A tryptophan on a β-strand is the most distinctive residue of this site, its broad indole ring lying among aliphatic and aromatic side chains with charged loops nearby. The target is activating signal cointegrator 1 complex subunit 3 from a rhabditid nematode, identified by orthology to the human protein and perhaps represented by only one domain. The binder is a nanobody of 116 residues. All structures and effects on binding here are a prediction model's presumably reasonable guesses, not measurements.

Target sequence: MELSQMLTQAMYTNESYMKQIPHCTPALLERCNEKKVSTVFDLLDLEDDVRSELLQMNAEQMLNVAKFCNNYPSIEVEYRIENDGTVNIGDTVSVSVEMDRDNDQNGMAPPVIAPLFPQKRKEEGWWLVIGDSATNSLFSIKRLTVHQKAKMTLDFTAQNAGKMNYKLYFICDSYLGVDQEFDLKFRVEEPGRSRKRPRDED

Starting nanobody: QVQLQESGGGLVQAGGSLRLSCVASGRITNSDLMVWFRQAPGKERKFVAAIAGGVTEYAESVKGRFTISRDNAKNTVHLQMNSLKPEDTAVYYCHSKNIDTGESYWGKGTQVTVSS

Computed backbone of the complex, before any changes:
């Protein structure tokens, strides 16, 4: 992947997701790399004294980091293919997706905190996408807001027979390091006759 | 070094039409989600329309009036805006996100003003 494609977000492909944290410095990034803290979730998993030693921030800076981390989304995703039994060419494949935010936020998605882009006020927004990365094909796309819980169904038409190894993507437009990707595996049959066409005397 | 450049904004009377364009200076593939957002003064940036690999999605407030399309040969995404209303007045931003890599880019925006 070309580094040039990421410049407008001020992130290179090989740069740490930790850069989005308030008051981040190159020294902090080096300490994060040394301690194998590569995501905001890694930071949140640290013991309080270890996190404080890593950040080396004053009380005001720590408060700003805490606000960012409190708003940083952690959403559990469950999904399933709703079709019972066989999927034939031409069938609509339906994928049910349930999303549940881990933190109690009074039933509302919190405002986005993005210190690198303070002029870009926006709601935390999500995409659900179904596609096949092997063929760079996308079959379904839905835009949604996730407050405490959300449910969405994505549909697409089964166009080819065989074993399908598609992906379900859950993608944020506001934060780095929160995107999730899941395997969607299923089989598509040709309609009607069996896989072997008998050529007997019938 | 993908840069996104919007154009086509301007002043138009209610009921009129405008066509916005977003030209990318680098590679945009079928794995790229191309999105239009808009932001009215003092308000949050809101989703308008998206296209990825021939699949589209629209905000409810623009369905039937706006059409997003993509010209892969020119690395360009268009937003055809018909039956414009004063409520459509905003800065319109082009946004791209690669679904496989997470790479993301924003344009600088183009102003659309719809007078009554």

Numbering is sequential along each chain, not by an antibody scheme. At the start, binder Leu33, Val35, Phe47 and Ala50 surround that tryptophan, target Trp127. In CDR2, Val55 lies along target residues 139 to 141, while CDR3 brings Lys97 and Ile99 against target Ile171. Each mutant is built on and compared with the reference, the best design so far.

Ile99 to Lys in CDR3 is expected to lower affinity for the target. The isoleucine rests on target Val129, Leu138, Tyr169 and Ile171, and with lysine the model finds no reliable pose. A charged amine probably pays heavily for shedding its water on so hydrophobic a patch.

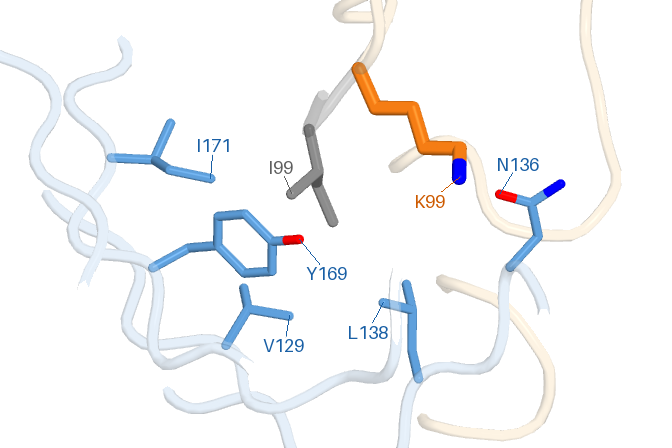
Ile99 to Lys, overlaid on the reference pose near target Val129, Leu138, Tyr169 and Ile171, with the old side chain gray, the new one orange and target residues blue. Throughout, dashed lines are the polar contacts of just the one model drawn; only those that persist from model to model count as bonds in the text.

If Thr101 in CDR3 is changed to Ser, the binder is predicted to bind about equally well. Neither side chain keeps a steady hold on the target, so the lost methyl group presumably has little to do. Threonine stays.

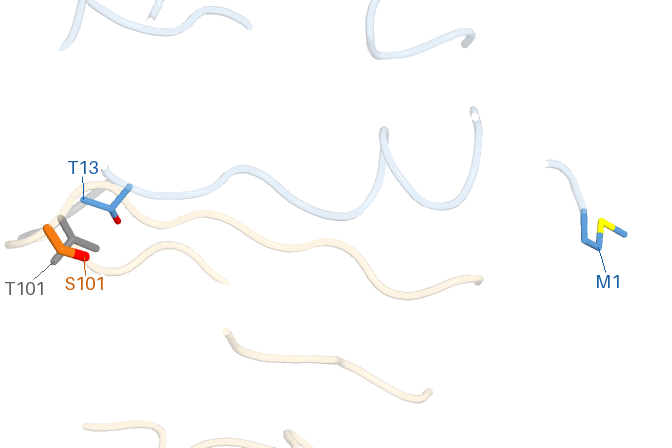
Thr101 to Ser, with target Met1 and Thr13.

Glu57 to Ser in CDR2 is classed, by prediction, as strongly affinity-reducing. The glutamate only grazes target Ile141, Lys142 and Arg143, yet the mutant has no dependable placement. Such light contacts do not explain the loss, though attraction between the acid and the two basic residues may matter.

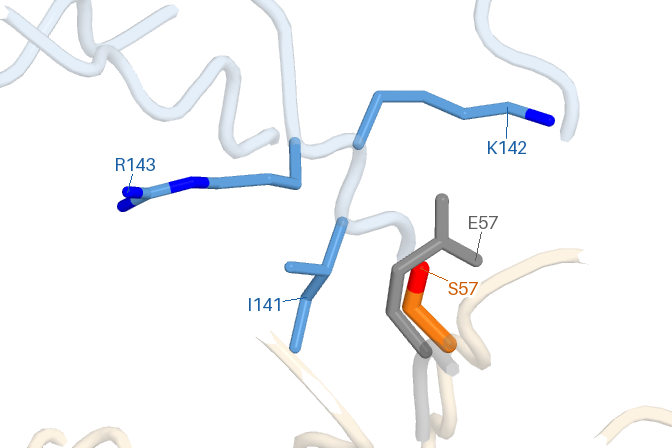
Glu57 to Ser beside target Ile141, Lys142 and Arg143.

The mutant combining Asn30 to Asp, Lys97 to Ser, Thr101 to Ser and Tyr105 to Asn is, as modelled, a much weaker binder. Its pose is uncertain. In the reference, Asn30 touches target Asn136 and Tyr105 touches target Thr8. Lys97 lies on target Ile171, hydrogen-bonds to the Cys172 backbone and forms a salt bridge with Asp179. Serine is too short and uncharged to do all this, making it a plausible but unproven cause.

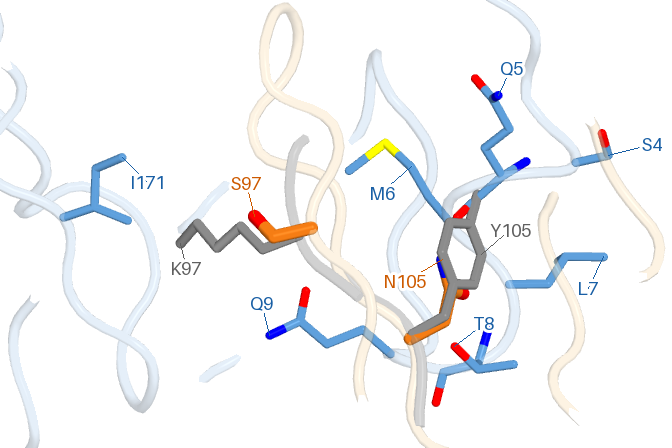
Lys97 to Ser and Tyr105 to Asn, overlaid on the reference pose with target residues 4 to 9 and Ile171.

Together, Ala52 to Ser, Val55 to Glu, Lys97 to Ile and Glu103 to Asp are a large predicted loss for binding. No convincing complex emerges. Ala52 and Glu103 only brush target Leu138 and Thr13, respectively. The other substitutions look more disruptive: Glu55 brings charge to where valine fits against target Phe139, Ser140 and Ile141, and Ile97 cannot form a salt bridge.

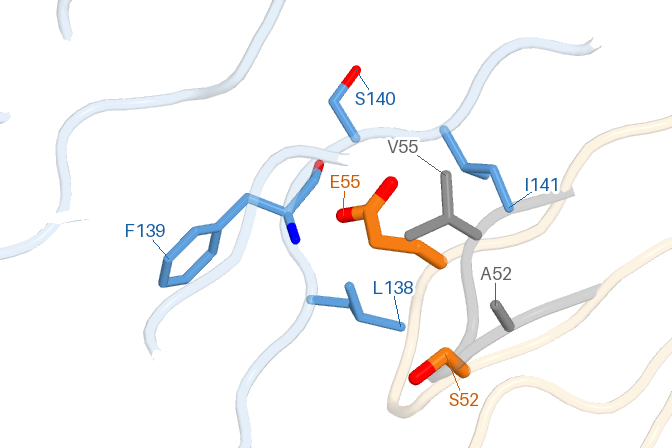
Val55 to Glu and Ala52 to Ser, with target Leu138, Phe139, Ser140 and Ile141.

Val55 to Leu, Glu57 to Tyr, Ile99 to Lys and Tyr105 to Leu are jointly expected to lower affinity sharply. The model cannot settle on a pose. Lys99 and removal of Glu57 are each unfavorable alone, so we learn little about leucine against the target's strand or near its Thr8.

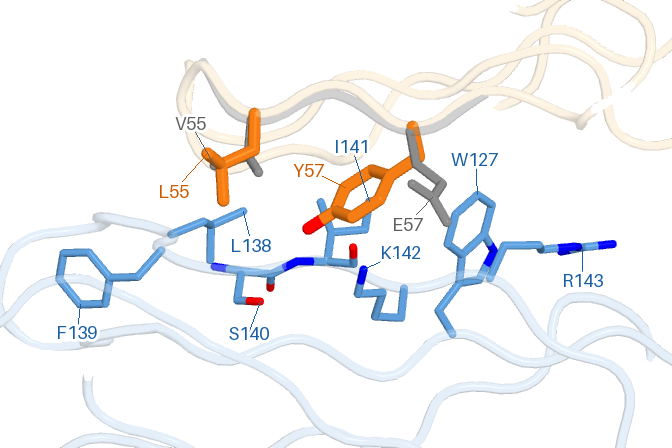
Glu57 to Tyr and Val55 to Leu, overlaid on the reference pose with target Trp127 and residues 138 to 143.

If Asp100 in CDR3 is changed to Arg, the binder is predicted to bind better. Aspartate hydrogen-bonds to target Tyr169. Arginine instead lies against target Ser133 and hydrogen-bonds to its backbone and to Asn136, suggesting that a long hydrogen-bond donor suits this polar edge. Binder Glu57 also settles against target Lys142, although Asn30 loses its contact with target Asn136 and Ser31 its hydrogen bond there. This mutant becomes the reference.

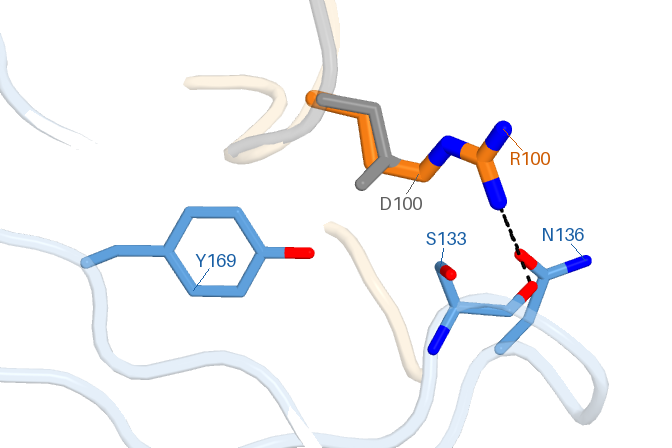
Asp100 to Arg, with target Ser133, Asn136 and Tyr169.

Ile99 to Leu is classed as affinity-reducing in the model. Isoleucine here contacts target Tyr169 and Ile171, whereas leucine meets Leu138. The binder shifts, and Arg100 loses its hydrogen bonds to target Ser133 and Asn136. Since the two side chains are isomers, shape seems to matter as well as hydrophobicity.

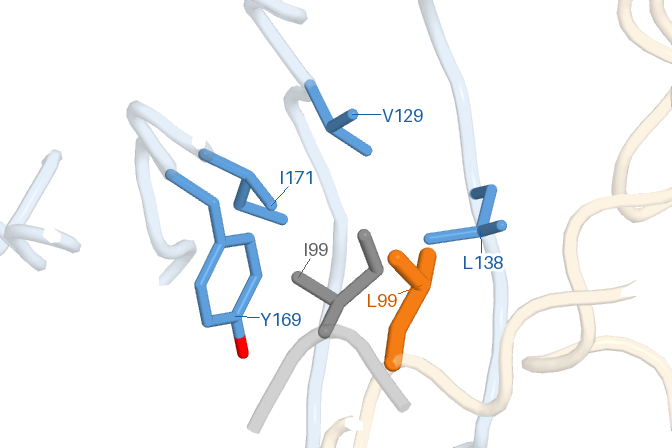
Ile99 to Leu among target Val129, Leu138, Tyr169 and Ile171.

The mutant carrying Ser31 to Asn, Glu57 to Pro, Lys97 to Arg and Ile99 to Gly appears in the model to bind far more weakly. It has no trustworthy pose. Glycine removes the side chain covering target Tyr169 and Ile171, and proline replaces a glutamate that now hydrogen-bonds to the target's Arg143 backbone. The milder changes, near target Asn136 and Ile171, cannot be judged separately.

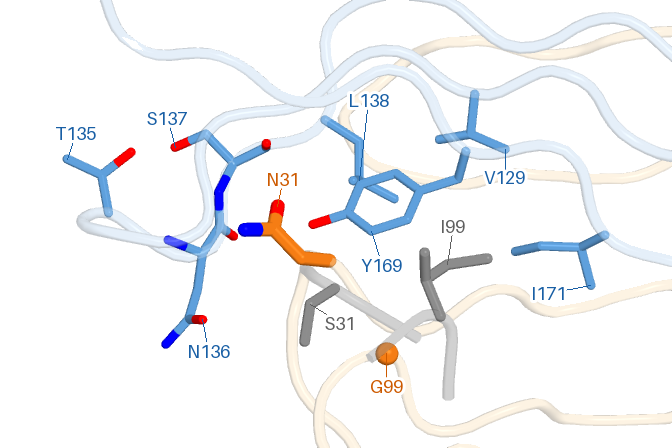
Ile99 to Gly and Ser31 to Asn, overlaid on the reference pose with target Val129, residues 135 to 138, Tyr169 and Ile171.

Ser104 to Met in CDR3 is predicted to be roughly binding-neutral. Serine makes no lasting contact, while methionine reaches target Asp173 and Leu176. As the pose shifts, binder Ile99 gains target Val129 and Leu138, but Gln1 leaves target Thr8 and Glu44 leaves target Lys122. The gains and losses may cancel, and the reference keeps serine.

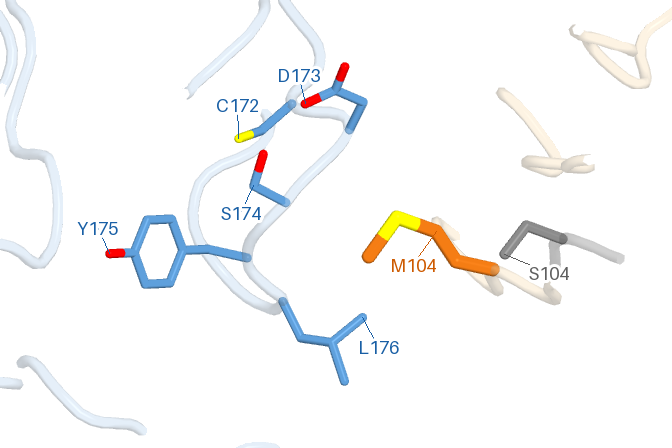
Ser104 to Met beside target residues 172 to 176.

Ser31 to Ala, Arg100 to Leu, Glu103 to Ala and Ser104 to Ala are together expected to lower affinity. Leu100 still touches target Ser133 but cannot make arginine's hydrogen bonds. Ala31 scarcely reaches target Asn136, Ala103 gives up glutamate's contact with target Tyr12, and position 104 remains unengaged. Binder Glu57 also loses its bond to the target's Arg143 backbone. The lost polar contacts are a reasonable explanation, though no substitution is isolated.

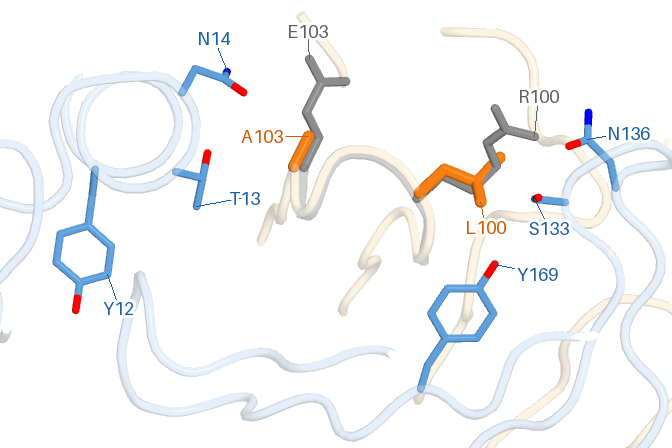
Arg100 to Leu and Glu103 to Ala, with target Tyr12, Thr13, Asn14, Ser133, Asn136 and Tyr169.

If Ala50 to Met, Thr56 to Pro, Ile99 to Tyr and Thr101 to His are all made, the binder is predicted to bind much worse. The docking becomes unreliable. Positions 56 and 101 have little or no contact to lose, but Ala50 already touches target Trp127 and Ile99 fits against target Tyr169 and Ile171. Larger side chains may crowd both places.

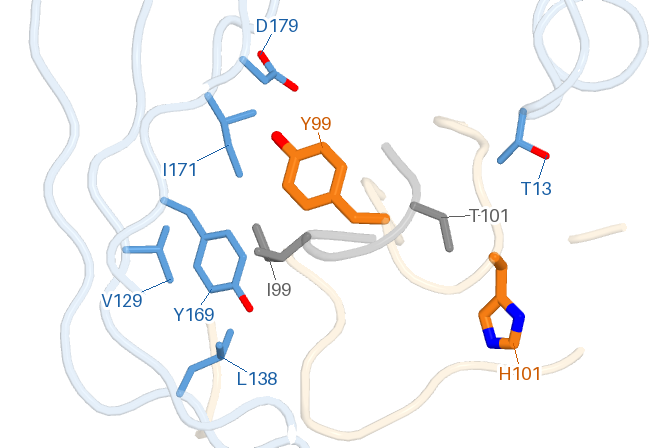
Ile99 to Tyr and Thr101 to His, overlaid on the reference pose with target Thr13, Val129, Leu138, Tyr169, Ile171 and Asp179.

The set Gly53 to Lys, Thr101 to Ser, Glu103 to Ala and Ser104 to Met is classed, by prediction, as affinity-enhancing. Where glycine hardly meets target Leu138, Lys53 in CDR2 lies along Leu138 and Asn136 and hydrogen-bonds to the Asn136 backbone. Met104 nestles among target Phe117, Asp173, Ser174, Tyr175 and Leu176, a partly aromatic surface suited to its flexible, nonpolar chain. Ser101 skims target Tyr17, and Ala103 releases target Tyr12.

The binder also shifts, letting framework Arg45 touch target Gln119 and form a backbone-to-backbone hydrogen bond with Arg121. Ser101 and Met104 are each neutral when tested alone, and Lys53 is not tested alone, so the credit belongs to the combination. All four substitutions enter the new reference.

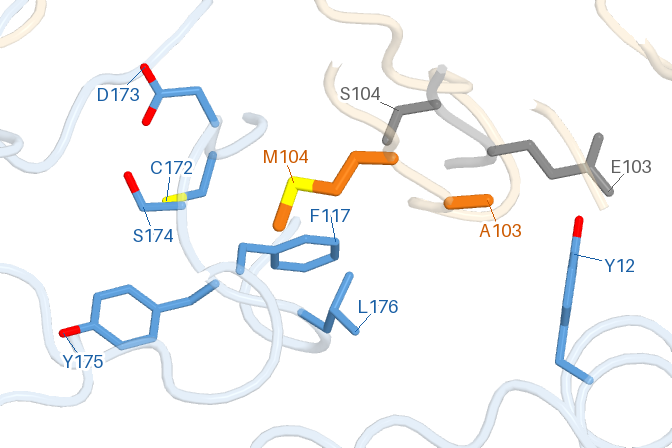
Ser104 to Met and Glu103 to Ala, with target Tyr12, Phe117 and residues 172 to 176.

Modelled with the target, the Val55 to Ser mutant is seemingly a far weaker binder. Valine sits against target Leu138, Ser140 and Ile141. Serine touches Phe139 and Ser140 and hydrogen-bonds to the Ile141 backbone, but the pose moves and binder Lys53 loses its hold on target Asn136 and Leu138. The new hydrogen bond apparently cannot repay the lost nonpolar fit.

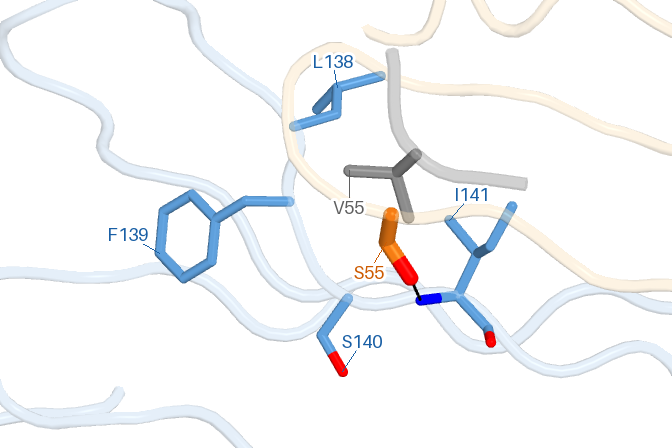
Val55 to Ser along target Leu138, Phe139, Ser140 and Ile141.

Leu33 to Ile, Ala50 to Phe, Glu57 to Ile and Arg100 to Tyr amount to a large computed loss for binding. The model offers no credible arrangement. The first two substitutions reshape the surface holding target Trp127, the third removes the acid near target Lys142 and Arg143, and the fourth replaces an arginine now resting on target Tyr169. Any of them could contribute.

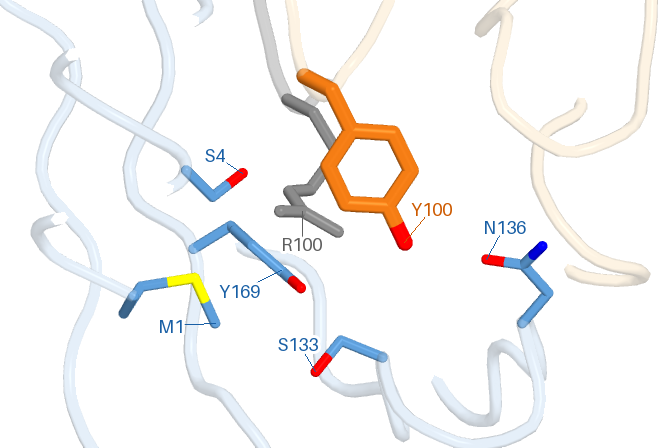
Arg100 to Tyr, overlaid on the reference pose with target Met1, Ser4, Ser133, Asn136 and Tyr169.

Ser31 to Thr, Leu33 to Pro, Ala50 to Leu and Ser101 to Asp are expected, in combination, to lower affinity greatly. The placement is again uncertain. Ser31 and Ser101 only skirt target Asn136 and Tyr17, so suspicion falls on the partners of target Trp127: proline constrains the CDR1 backbone, and leucine adds bulk at position 50.

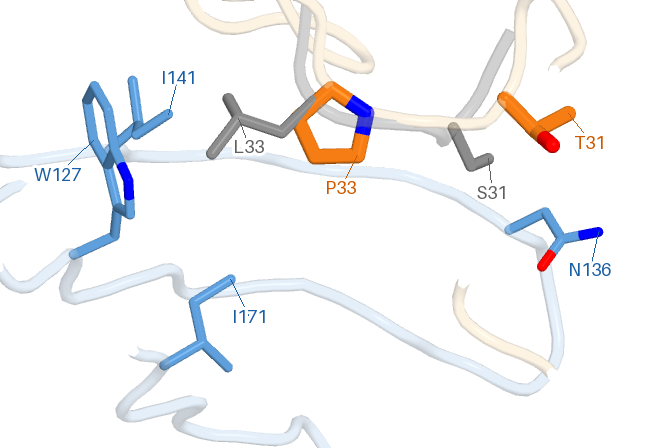
Leu33 to Pro and Ser31 to Thr, overlaid on the reference pose with target Trp127, Asn136, Ile141 and Ile171.

If Ile99 is changed to Pro, the binder is predicted to bind far worse. Isoleucine covers target Leu138, Tyr169 and Ile171, whereas proline meets target Met6 in a displaced pose. Framework Gly42 and Arg45 lose their hydrogen bonds to target Arg121, and binder Lys63 comes near the like charge of target Lys142. Proline probably both loses the fit and distorts CDR3.

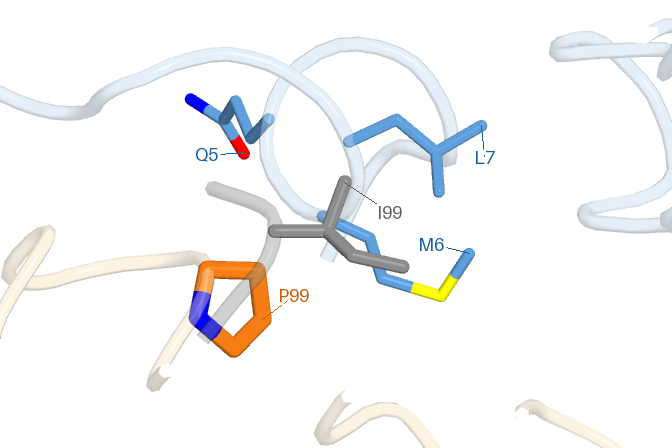
Ile99 to Pro near target Gln5, Met6 and Leu7, with the old binder overlaid on the new pose.

The set Ser31 to Ile, Leu33 to Asp, Ile99 to Leu and Arg100 to Ser is classed as strongly affinity-reducing in the model. No pose is well supported. Ser31 has little contact to lose, but Asp33 would put a carboxylate against target Trp127, Leu99 is already unfavorable alone, and Ser100 lacks arginine's reach toward target Tyr169. Their separate shares are unknown.

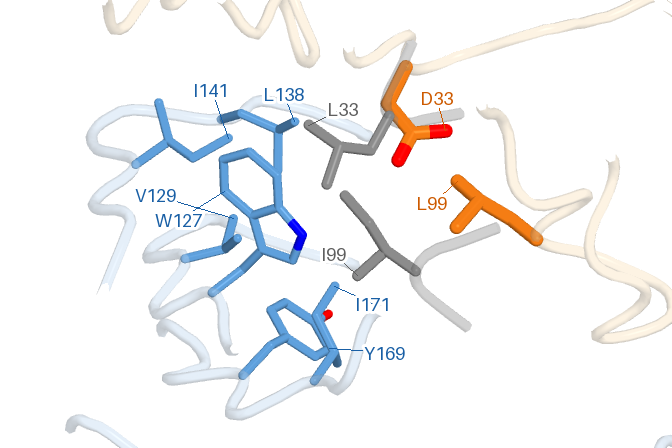
Ile99 to Leu and Leu33 to Asp, overlaid on the reference pose with target Trp127, Val129, Leu138, Ile141, Tyr169 and Ile171.

The best design overall carries Gly53 to Lys, Asp100 to Arg, Thr101 to Ser, Glu103 to Ala and Ser104 to Met. Its interface is modelled with confidence, and it is predicted to bind far better than the starting nanobody.

Final sequence: QVQLQESGGGLVQAGGSLRLSCVASGRITNSDLMVWFRQAPGKERKFVAAIAKGVTEYAESVKGRFTISRDNAKNTVHLQMNSLKPEDTAVYYCHSKNIRSGAMYWGKGTQVTVSS

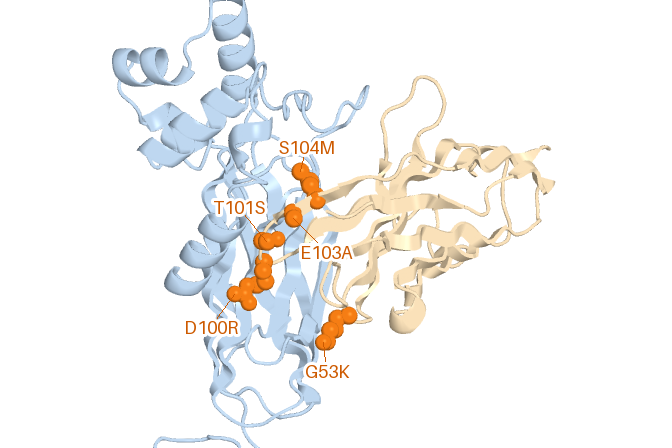
The whole final complex, with the target pale blue, the binder pale orange and side chains that differ from the start as orange spheres.

The predictions favor a closely fitted hydrophobic center. Binder Ile99 suits target Leu138, Tyr169 and Ile171, and Val55 suits target Leu138, Ser140 and Ile141. Leu33, Val35, Phe47 and a small Ala50 hold target Trp127, although changes at 33 and 50 are tested only in groups.

Around that center, the favored design keeps Lys97 for target Asp179 and Glu57 near target Lys142 and Arg143. It prefers arginine to aspartate at 100, even though that side chain ends up simply resting on target Tyr169. As a combination, it adds Lys53 at the target's Asn136 backbone and Met104 against target Phe117, Tyr175 and Leu176, while framework residues 39, 42 and 45 hydrogen-bond to the loop at target Lys120 and Arg121.

The predictions argue against charge, proline or even leucine at 99, serine at 55 or 57, and probably bulk at 50 or an acid at 33. On this target, an added contact seems to help only when the central fit is preserved.